# Antibody side chains at a charged surface of ribose-5-phosphate isomerase B

This site on ribose-5-phosphate isomerase B from Actinomycetes posed a problem of mixed chemistry. Acidic and basic side chains lay next to one another, with aliphatic and aromatic patches close by. An antibody Fv covering such a surface had to fit the nonpolar parts while supplying partners for the polar groups it screened from water.

Target sequence: MKIAIGSDSSGHGLKDAVIAHLQESGHEVIDVGWDGAGEAEYSAHYAKQVAHLIRDEAADRGVLICGTGIGISISANKVRGIRAAVCSEPFTAKHTREHNGSQIIAFGAFVVAPEMAFAITDAFLGAEFKGGIYQERFEIIAGIEAEEARV

Starting Fv: VH: EVQLVQSGAEVKKPGASVKVSCKASGYTKDLQFIHWVRQAPGQGLEWIGGIYPQIGNTKYRQKFQGRVTMTADTSTSTVYMELSSLRSEDTAVYYCARAPDYFKVRTDHKALDVWGQGTLVTVSS VL: DVQVTQSPSSLSASVGDRVTITCRSSQSTNYPDRYVDLSWYLHKPGKAPQLLIYEISRRASGVPDRFSGSGSGTDFTLTISSLQPEDFATYYCMQYSAGRNTFGQGTKVEIK

The two are predicted to dock like this:
């Protein structure tokens, strides 16, 4: 799979560990996070970069890391057609993909250790959207997004 | 304000290749998908493909797969489209285009808002 | 492959007329991994295409109020409420899906 990954300065170290894990698992990784040099951008900058790679199908799934995962996930959700979820353990990572069709997961470097981050990403990447009733629920969410985008 | 400036008109023989350039001006370090669109005489607009310059990721319409190559030189903010094995039906005006800067919330859409001036490519024997 | 069909292929109209152009897609897309946009363009000989409408109904910057877009599912419409001399051109719809674009075949609007 092609995996886009981003982080701010808080998530930088955990991002590097997750990249190594994904590469060992045979995934192609596109790193658009802070590279450790100079002043980092706001977490929203990296969230938008990952989200747009997903929306253009330049990447299959996304991983976003900041201190808690919350702000970077909220930011990604502002990109139309994108669903990102904060997951601090693998059960929610699997379920957000299966039930909500999320394309991006997020977590916090202050919240999870590297082994948990690996479990979270593995569960997310090993899951697929189930359709059926979850398609109907998704259509309600998409309808809200479309109505609120009117200017 | 971003502008896209294309290379000049080309005349080619059948079987040759052509390489058209598109230079972006006005900003930016951010990821931008650059699309290529053509119009043959008497025909409609036709999407060819596109490239993310910073990462080199490309998408080609299947009709052009194997004949088109898109590349980028990020140091000069320039993308290139090369079309090989030219035929007379490849005579067209070729445009580069992109969506607006996606860091602007109100312009976060995928419609082609910025267009180059076009490059006429003529394939004749 | 997505097919996008415009109707009519051409029309003749006078200044002041109301003009309606329709666009139909072979594919309606409400699926979680698939973002879709539908946009309209104006194209005159010797000039680059100009974006008129994006996201079905939103006017691009500087586009006059006489241009409007509507539609849902597979059926979309561009309306020009009162045709002006500068509006004689060829109009295209374009569907964006999954990083790919598909143009309709175009509608030529000619002076009567």
């Amino acid at each position: 799979m092609k995996i886009a990954i981003g982080s701010d300065s808080s998530g930088h170290g955990l991002k590097d560990a997750v990249i190594a894990h994904l590469q060992e698992s045979g995934h192609e990784v596109i790193d658009v996070g802070w590279d450790g040099a100079g002043e980092a951008e706001y977490s929203a900058h990296y969230a938008k970069q990952v989200a747009h790679l997903i929306r253009d199908e330049a990447a299959d799934r996304g991983v976003l890391i900041c201190g808690t995962g919350i702000g970077i996930s909220i930011s990604a959700n502002k990109v139309r057609g994108i669903r990102a979820a904060v997951c601090s353990e693998p059960f929610t990572a699997k379920h957000t993909r299966e039930h909500n069709g999320s394309q991006i997961i997020a977590f916090g470097a202050f919240v999870v250790a590297p082994e948990m981050a690996f479990a979270i990403t593995d569960a997310f990447l090993g899951a697929e959207f189930k359709g059926g009733i979850y398609q109907e629920r998704f259509e309600i969410i998409a309808g809200i997004e479309a109505e609120e985008a009117r200017v | 304000e971003v502008q896209l400036v294309q290379s000049g008109a080309e005349v080619k023989k059948p079987g040759a290749s052509v390489k058209v350039s598109c230079k972006a001006s006005g900003y930016t370090k951010d990821l931008q998908f650059i699309h290529w669109v053509r119009q043959a005489p008497g025909q409609g607009l036709e999407w060819i493909g596109g490239i993310y310059p910073q990462i080199g990721n490309t998408k080609y319409r299947q009709k052009f797969q194997g004949r088109v190559t898109m590349t980028a030189d990020t140091s000069t903010s320039t993308v290139y489209m090369e079309l090989s094995s030219l035929r007379s039906e490849d005579t067209a005006v070729y445009y580069c285009a992109r969506a607006p800067d996606y860091f602007k919330v109100r312009t976060d859409h995928k419609a082609l808002d910025v267009w180059g001036q076009g490059t006429l490519v003529t394939v004749s024997s | 492959d997505v097919q996008v069909t415009q109707s009519p292929s051409s029309l003749s109209a006078s200044v002041g007329d109301r003009v309606t152009i329709t666009c139909r897609s072979s594919q309606s897309t409400n699926y979680p991994d698939r973002y879709v946009d539908l946009s309209w363009y104006l194209h005159k000989p010797g000039k680059a295409p100009q974006l008129l409408i994006y996201e079905i109904s939103r006017r691009a910057s500087g586009v006059p109020d006489r241009f409007s877009g509507s539609g849902s599912g597979t059926d979309f419409t561009l309306t020009i409420s009162s045709l002006q001399p500068e509006d004689f051109a060829t109009y295209y719809c374009m569907q964006y899906s999954a990083g790919r674009n598909t143009f309709g075949q175009g509608t030529k609007v000619e002076i009567k």

All structures and outcomes here reflect how a structure prediction model saw the interface, and none was measured in a laboratory. HC and LC mark the binder's heavy and light chains, each numbered sequentially rather than by an antibody convention. Each trial was compared with the parent, meaning the best design up to that point.

## 1. HC Y52N

HC Y52, in CDR-H2, lay against target L53, D56 and A58 and formed hydrogen bonds with D56 and the backbone of target H52. With asparagine in its place, predicted binding was far weaker, and the parent was kept.

The variant could not be placed reliably on the target. Asparagine can form hydrogen bonds, but it probably lacked both the reach and the broad packing face of tyrosine.

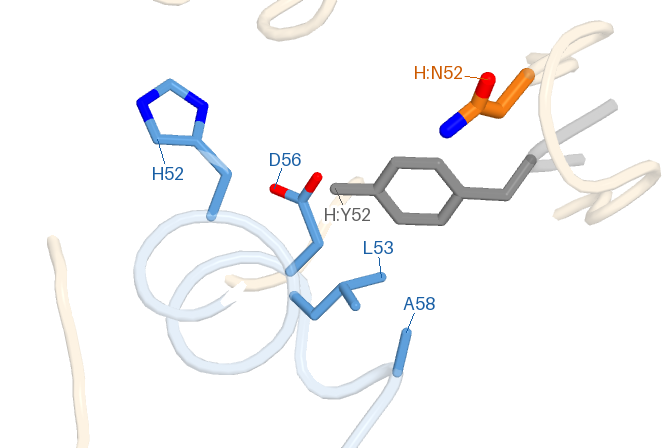
HC Y52N beside target H52, L53, D56 and A58, with the old side chain in gray, the new one in orange and target residues in blue. Dashes in these pictures mark polar contacts in a single prediction; the text goes by what most predictions agree on, which may be fewer bonds.

## 2. HC Y52F

Phenylalanine preserved the ring that HC Y52 set against target L53, D56 and A58, removing only the hydrogen-bonding hydroxyl. The variant ranked far lower and was dropped.

No dependable binding geometry emerged. The ring alone was evidently insufficient, which suggested that the hydroxyl's bonds to the target helped to anchor this loop.

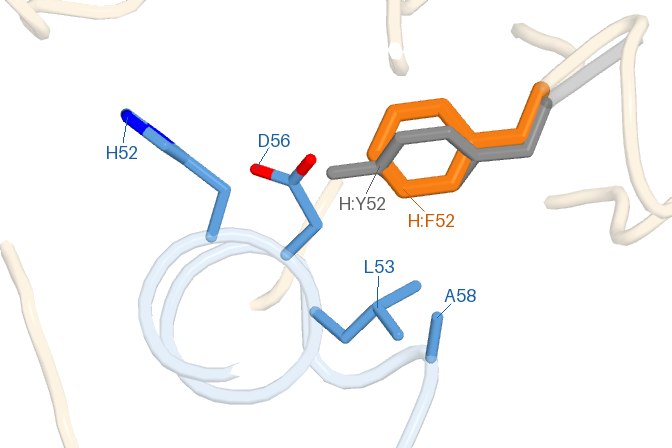
HC Y52F with target H52, L53, D56 and A58.

## 3. HC Y52H

Histidine put a ring that was both aromatic and polar where HC Y52 had packed and bonded around target D56. It was far inferior by the score, so tyrosine stayed.

The placement of the Fv was again uncertain. Histidine's nitrogens probably could not reach as far as the hydroxyl had. Together, the three replacements implied a need for both a full-sized ring and a polar tip.

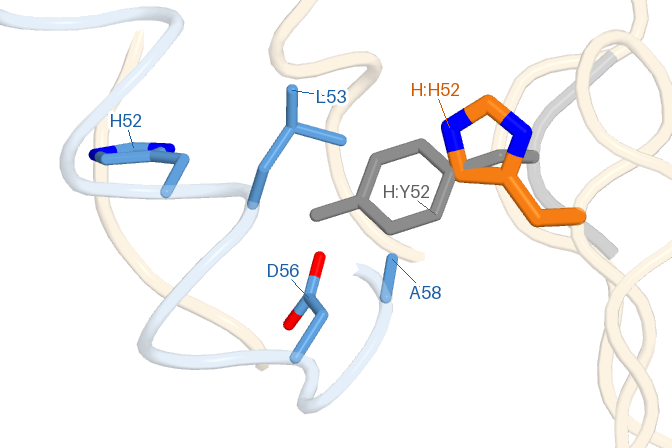
HC Y52H with target H52, L53, D56 and A58.

## 4. HC D108V

In CDR-H3, HC D108 touched target H52 and formed a salt bridge with target R55. Mutation to valine made predicted binding much weaker and was not retained.

The modelled complex was too uncertain to supply new contacts. A branched, nonpolar side chain could not have paired with the arginine, and it may also have altered the loop's shape.

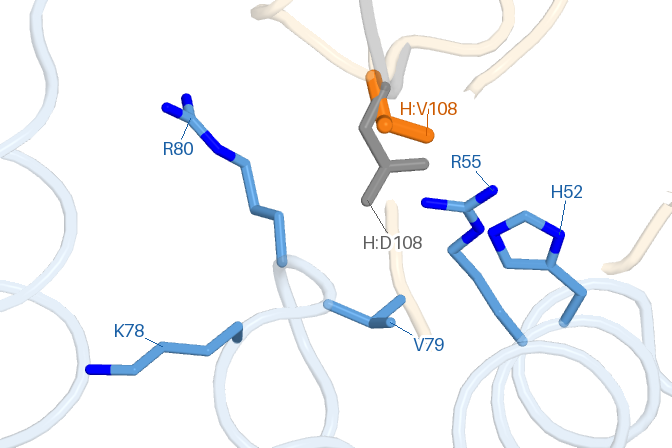
HC D108V near target H52, R55, K78, V79 and R80.

## 5. LC D33F

LC D33, in CDR-L1, made a salt bridge with target R97 but also sat near the like charge of target E128. Phenylalanine at this position ranked higher, and the variant became the parent.

The new ring rested on target F138. Neighbouring LC P32 gained contact with target E139 but lost its backbone hydrogen bonds to target R83 and Q103, while LC N30 lost its bond to target Q135. Aromatic packing and relief from charge repulsion plausibly outweighed these bonds and the salt bridge, since exposed polar contacts must compete with water.

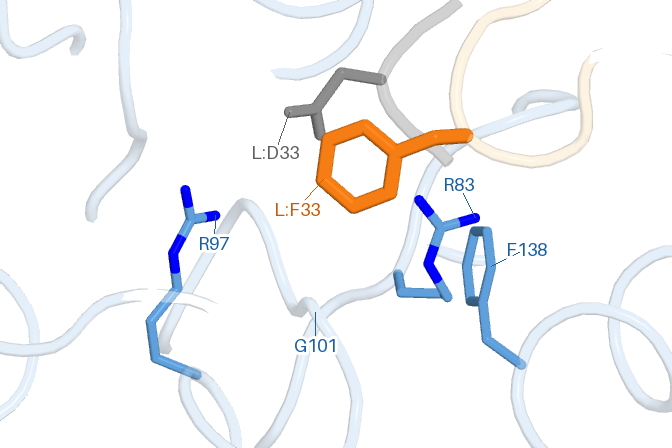
LC D33F with target R83, R97, G101 and F138, the old binder being overlaid on the new pose.

## 6. LC A98G

LC A98, in CDR-L3, leaned on target E57, and mutation to glycine removed its methyl group. Predicted binding was stronger, so the mutation was carried forward alongside LC D33F.

Glycine only grazed target R55, D56 and E57. The gains appeared in CDR-H3, where HC F103 picked up packing against target K48 and Q49, and HC D108 against target R55. HC K59 lost a hydrogen bond to the target D56 backbone. Less bulk or greater backbone freedom may have let the Fv settle differently.

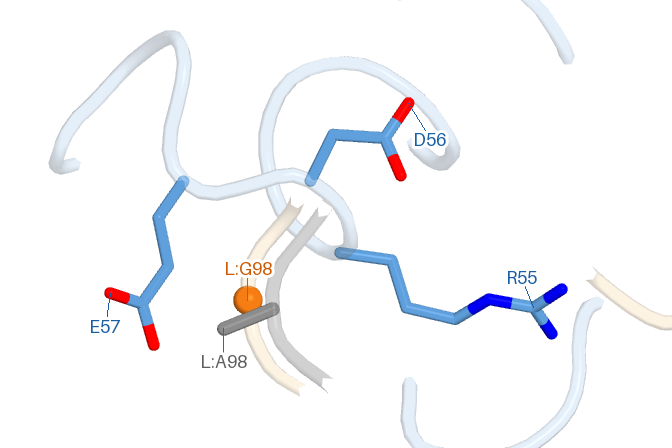
LC A98G beside target R55, D56 and E57.

## 7. HC Q32E

HC Q32, in CDR-H1, had no persistent contact with the target. Glutamate kept its approximate shape and added a negative charge. The variant ranked far below the parent and was set aside.

Glutamate made no stable contact either. HC K110 gained packing on target H52, but HC F103 lost its contacts with target K48 and Q49, and HC D108 its packing on target R55. Direct contacts did not explain the result; the glutamine may have supported the neighbouring loops.

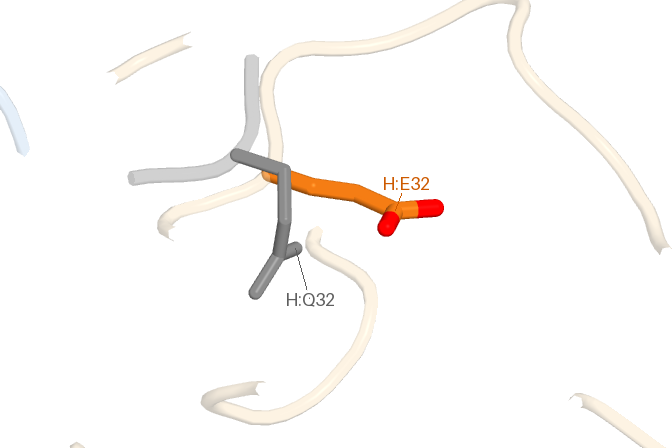
HC Q32E, with no target residue near enough to be drawn.

## 8. LC G99N

LC G99, in CDR-L3, lightly brushed target R55 and D56. Giving it an asparagine side chain produced a design that was inferior by the score, and glycine was retained.

Asparagine packed against target D56, and HC K59 regained its bond to that residue's backbone. However, LC Y96 lost its hydrogen bond to the target R55 backbone, and packing was lost between HC D108 and target R55 and between LC F33 and target R83. The added bulk probably displaced more useful contacts than it created.

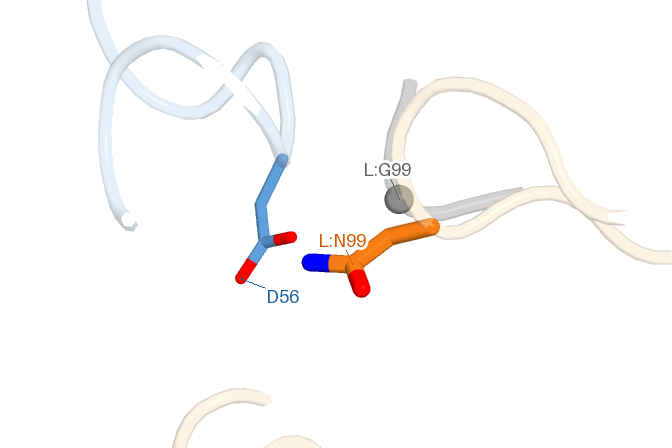
LC G99N next to target D56.

## 9. LC Y35L

The ring of LC Y35, in CDR-L1, lay against target R55 and R80. Replacing it with leucine left predicted binding about the same, and the parent remained in place.

Leucine touched the same arginines, while contacts elsewhere were exchanged: LC F33, for example, moved from target R83 to R97. Nonpolar bulk seemed sufficient here, with no clear need for a ring or hydroxyl.

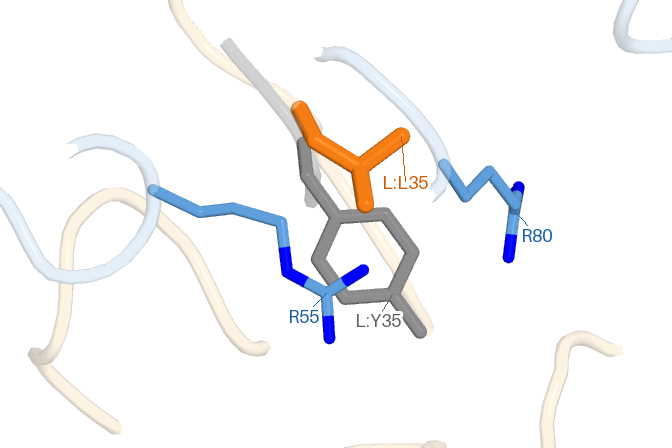
LC Y35L with target R55 and R80.

## 10. HC K110E

HC K110, in CDR-H3, hydrogen-bonded to target H52 and formed a salt bridge with target D56, close to the positive charge of target R55. Glutamate reversed its charge. The variant ranked about level with the parent and was not adopted.

Glutamate paired with R55 and now had D56 as its like-charged neighbour, while HC D108 gained a hydrogen bond to target H52. Either charge thus met both attraction and repulsion, which probably explained the even result.

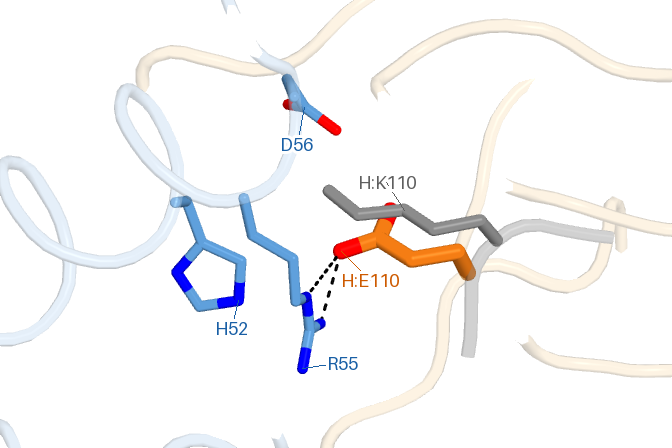
HC K110E among target H52, R55 and D56.

## 11. LC Y96K

LC Y96, in CDR-L3, formed hydrogen bonds with target D56 and the backbone of target R55. Predicted binding was far weaker with lysine, and the mutation was discarded.

Lysine did form a salt bridge with D56, and HC K29 gained another with target E41. Yet the bond to the R55 backbone disappeared, HC Y52 lost contact with target A58, and HC F103 with target K48 and Q49. A flexible cation apparently could not position the interface as the rigid tyrosine had.

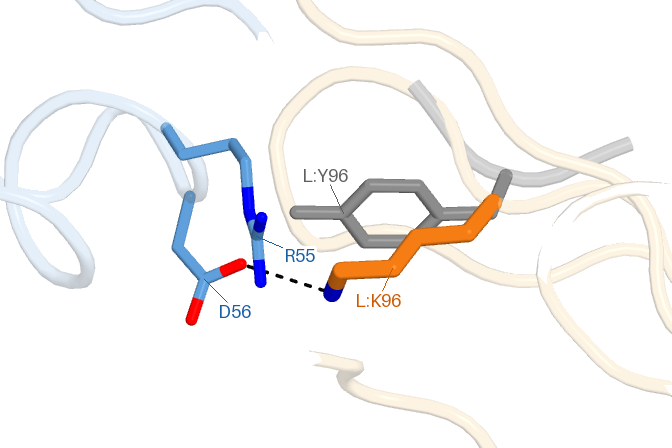
LC Y96K facing target R55 and D56.

## 12. HC K59N

HC K59, in CDR-H2, lay along target E57 and donated a hydrogen bond to its backbone. The asparagine variant was far inferior by the score, leaving the parent unchanged.

The prediction settled on no trustworthy arrangement. Asparagine was probably too short to make the same bond, and losing a positive charge beside acidic target residues may have added to the cost.

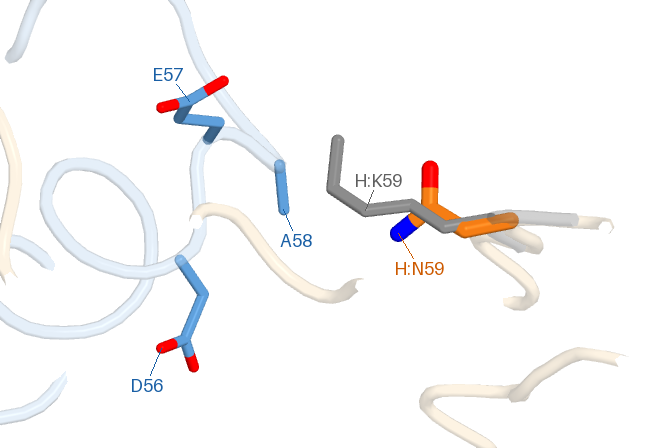
HC K59N near target D56, E57 and A58.

## 13. HC L31I

HC L31, in CDR-H1, touched target Q49 and L53. Isoleucine kept its size but moved the branch point nearer the backbone. This variant was superior by the score and became the parent.

Isoleucine retained the Q49 contact and met target V32 in place of L53. Nearby, HC K29 gained a salt bridge with target E41 and packing on target H45, and HC F33 came against target D56. The altered branching may have seated the whole loop more snugly.

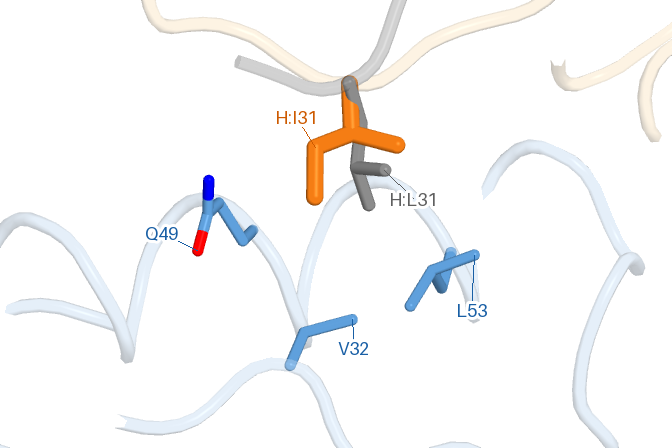
HC L31I with target V32, Q49 and L53.

## 14. HC Q32N

In this parent, HC Q32 made only glancing contact with target D56. Asparagine preserved the neutral amide on a side chain one carbon shorter. It ranked far lower, and glutamine was kept.

Asparagine had no lasting target contact, and HC K110 lost its packing on target H52, little to explain so large a drop. Taken with HC Q32E, the result suggested a structural role requiring both glutamine's length and its amide.

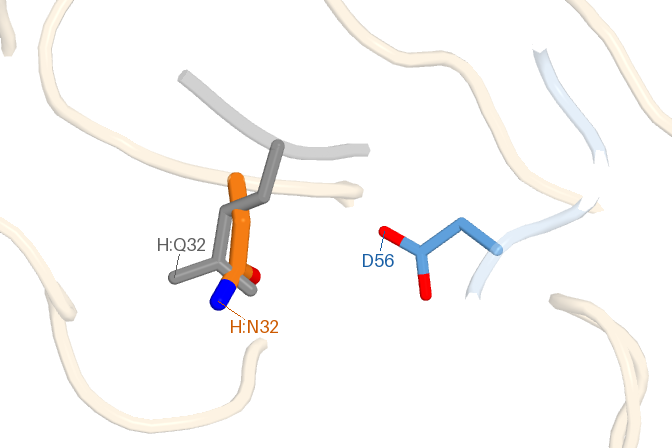
HC Q32N near target D56.

## 15. LC E55L

LC E55, in CDR-L2, formed a salt bridge with target R80. With leucine there, predicted binding was much weaker, and the mutation was rejected.

Leucine still touched R80 but could not balance its charge. Packing was also lost between HC K29 and target H45, HC D108 and target R55, and LC P32 and target E139. The ion pair had probably helped to hold the wider interface in register.

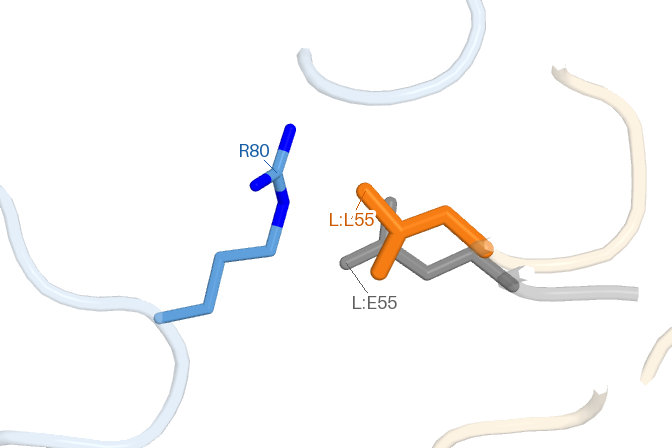
LC E55L beside target R80.

## The resulting design and the target's preferences

The best design came from trial 13 and combined LC D33F, LC A98G and HC L31I. It ranked far higher than the start, and its interface was predicted with confidence.

Final Fv: VH: EVQLVQSGAEVKKPGASVKVSCKASGYTKDIQFIHWVRQAPGQGLEWIGGIYPQIGNTKYRQKFQGRVTMTADTSTSTVYMELSSLRSEDTAVYYCARAPDYFKVRTDHKALDVWGQGTLVTVSS VL: DVQVTQSPSSLSASVGDRVTITCRSSQSTNYPFRYVDLSWYLHKPGKAPQLLIYEISRRASGVPDRFSGSGSGTDFTLTISSLQPEDFATYYCMQYSGGRNTFGQGTKVEIK

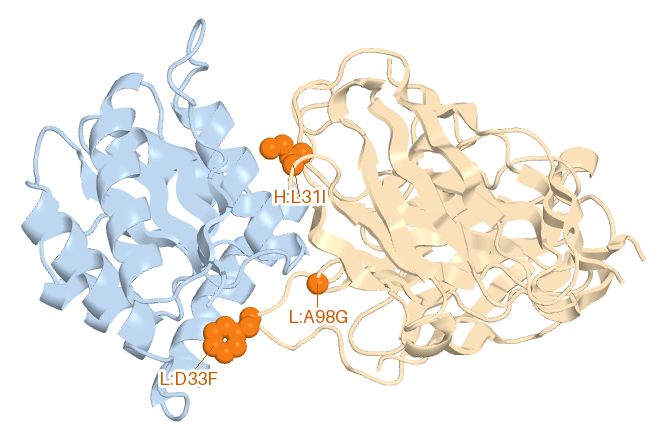
The final complex, with the target in pale blue, the binder in pale orange and side chains that differ from the start as orange spheres.

The predictions favored a binder built around the target stretch from H52 to A58. Tyrosines at HC 52 and LC 96 bonded to target D56, lysine at HC 59 reached the target E57 backbone, and acids at HC 108 and LC 55 paired with target R55 and R80. Around this core, the preferred residues were phenylalanine at LC 33 against target F129 and F138, isoleucine at HC 31, glycines at LC 98 and 99, and glutamine at HC 32 despite its scant contact. LC 35 tolerated leucine, and HC 110 accepted either charge.

The predictions argued against trimming the hydrogen-bonding anchors, making the arginine-paired acids hydrophobic, adding bulk at the CDR-L3 glycines, or trading LC Y96 for a salt bridge.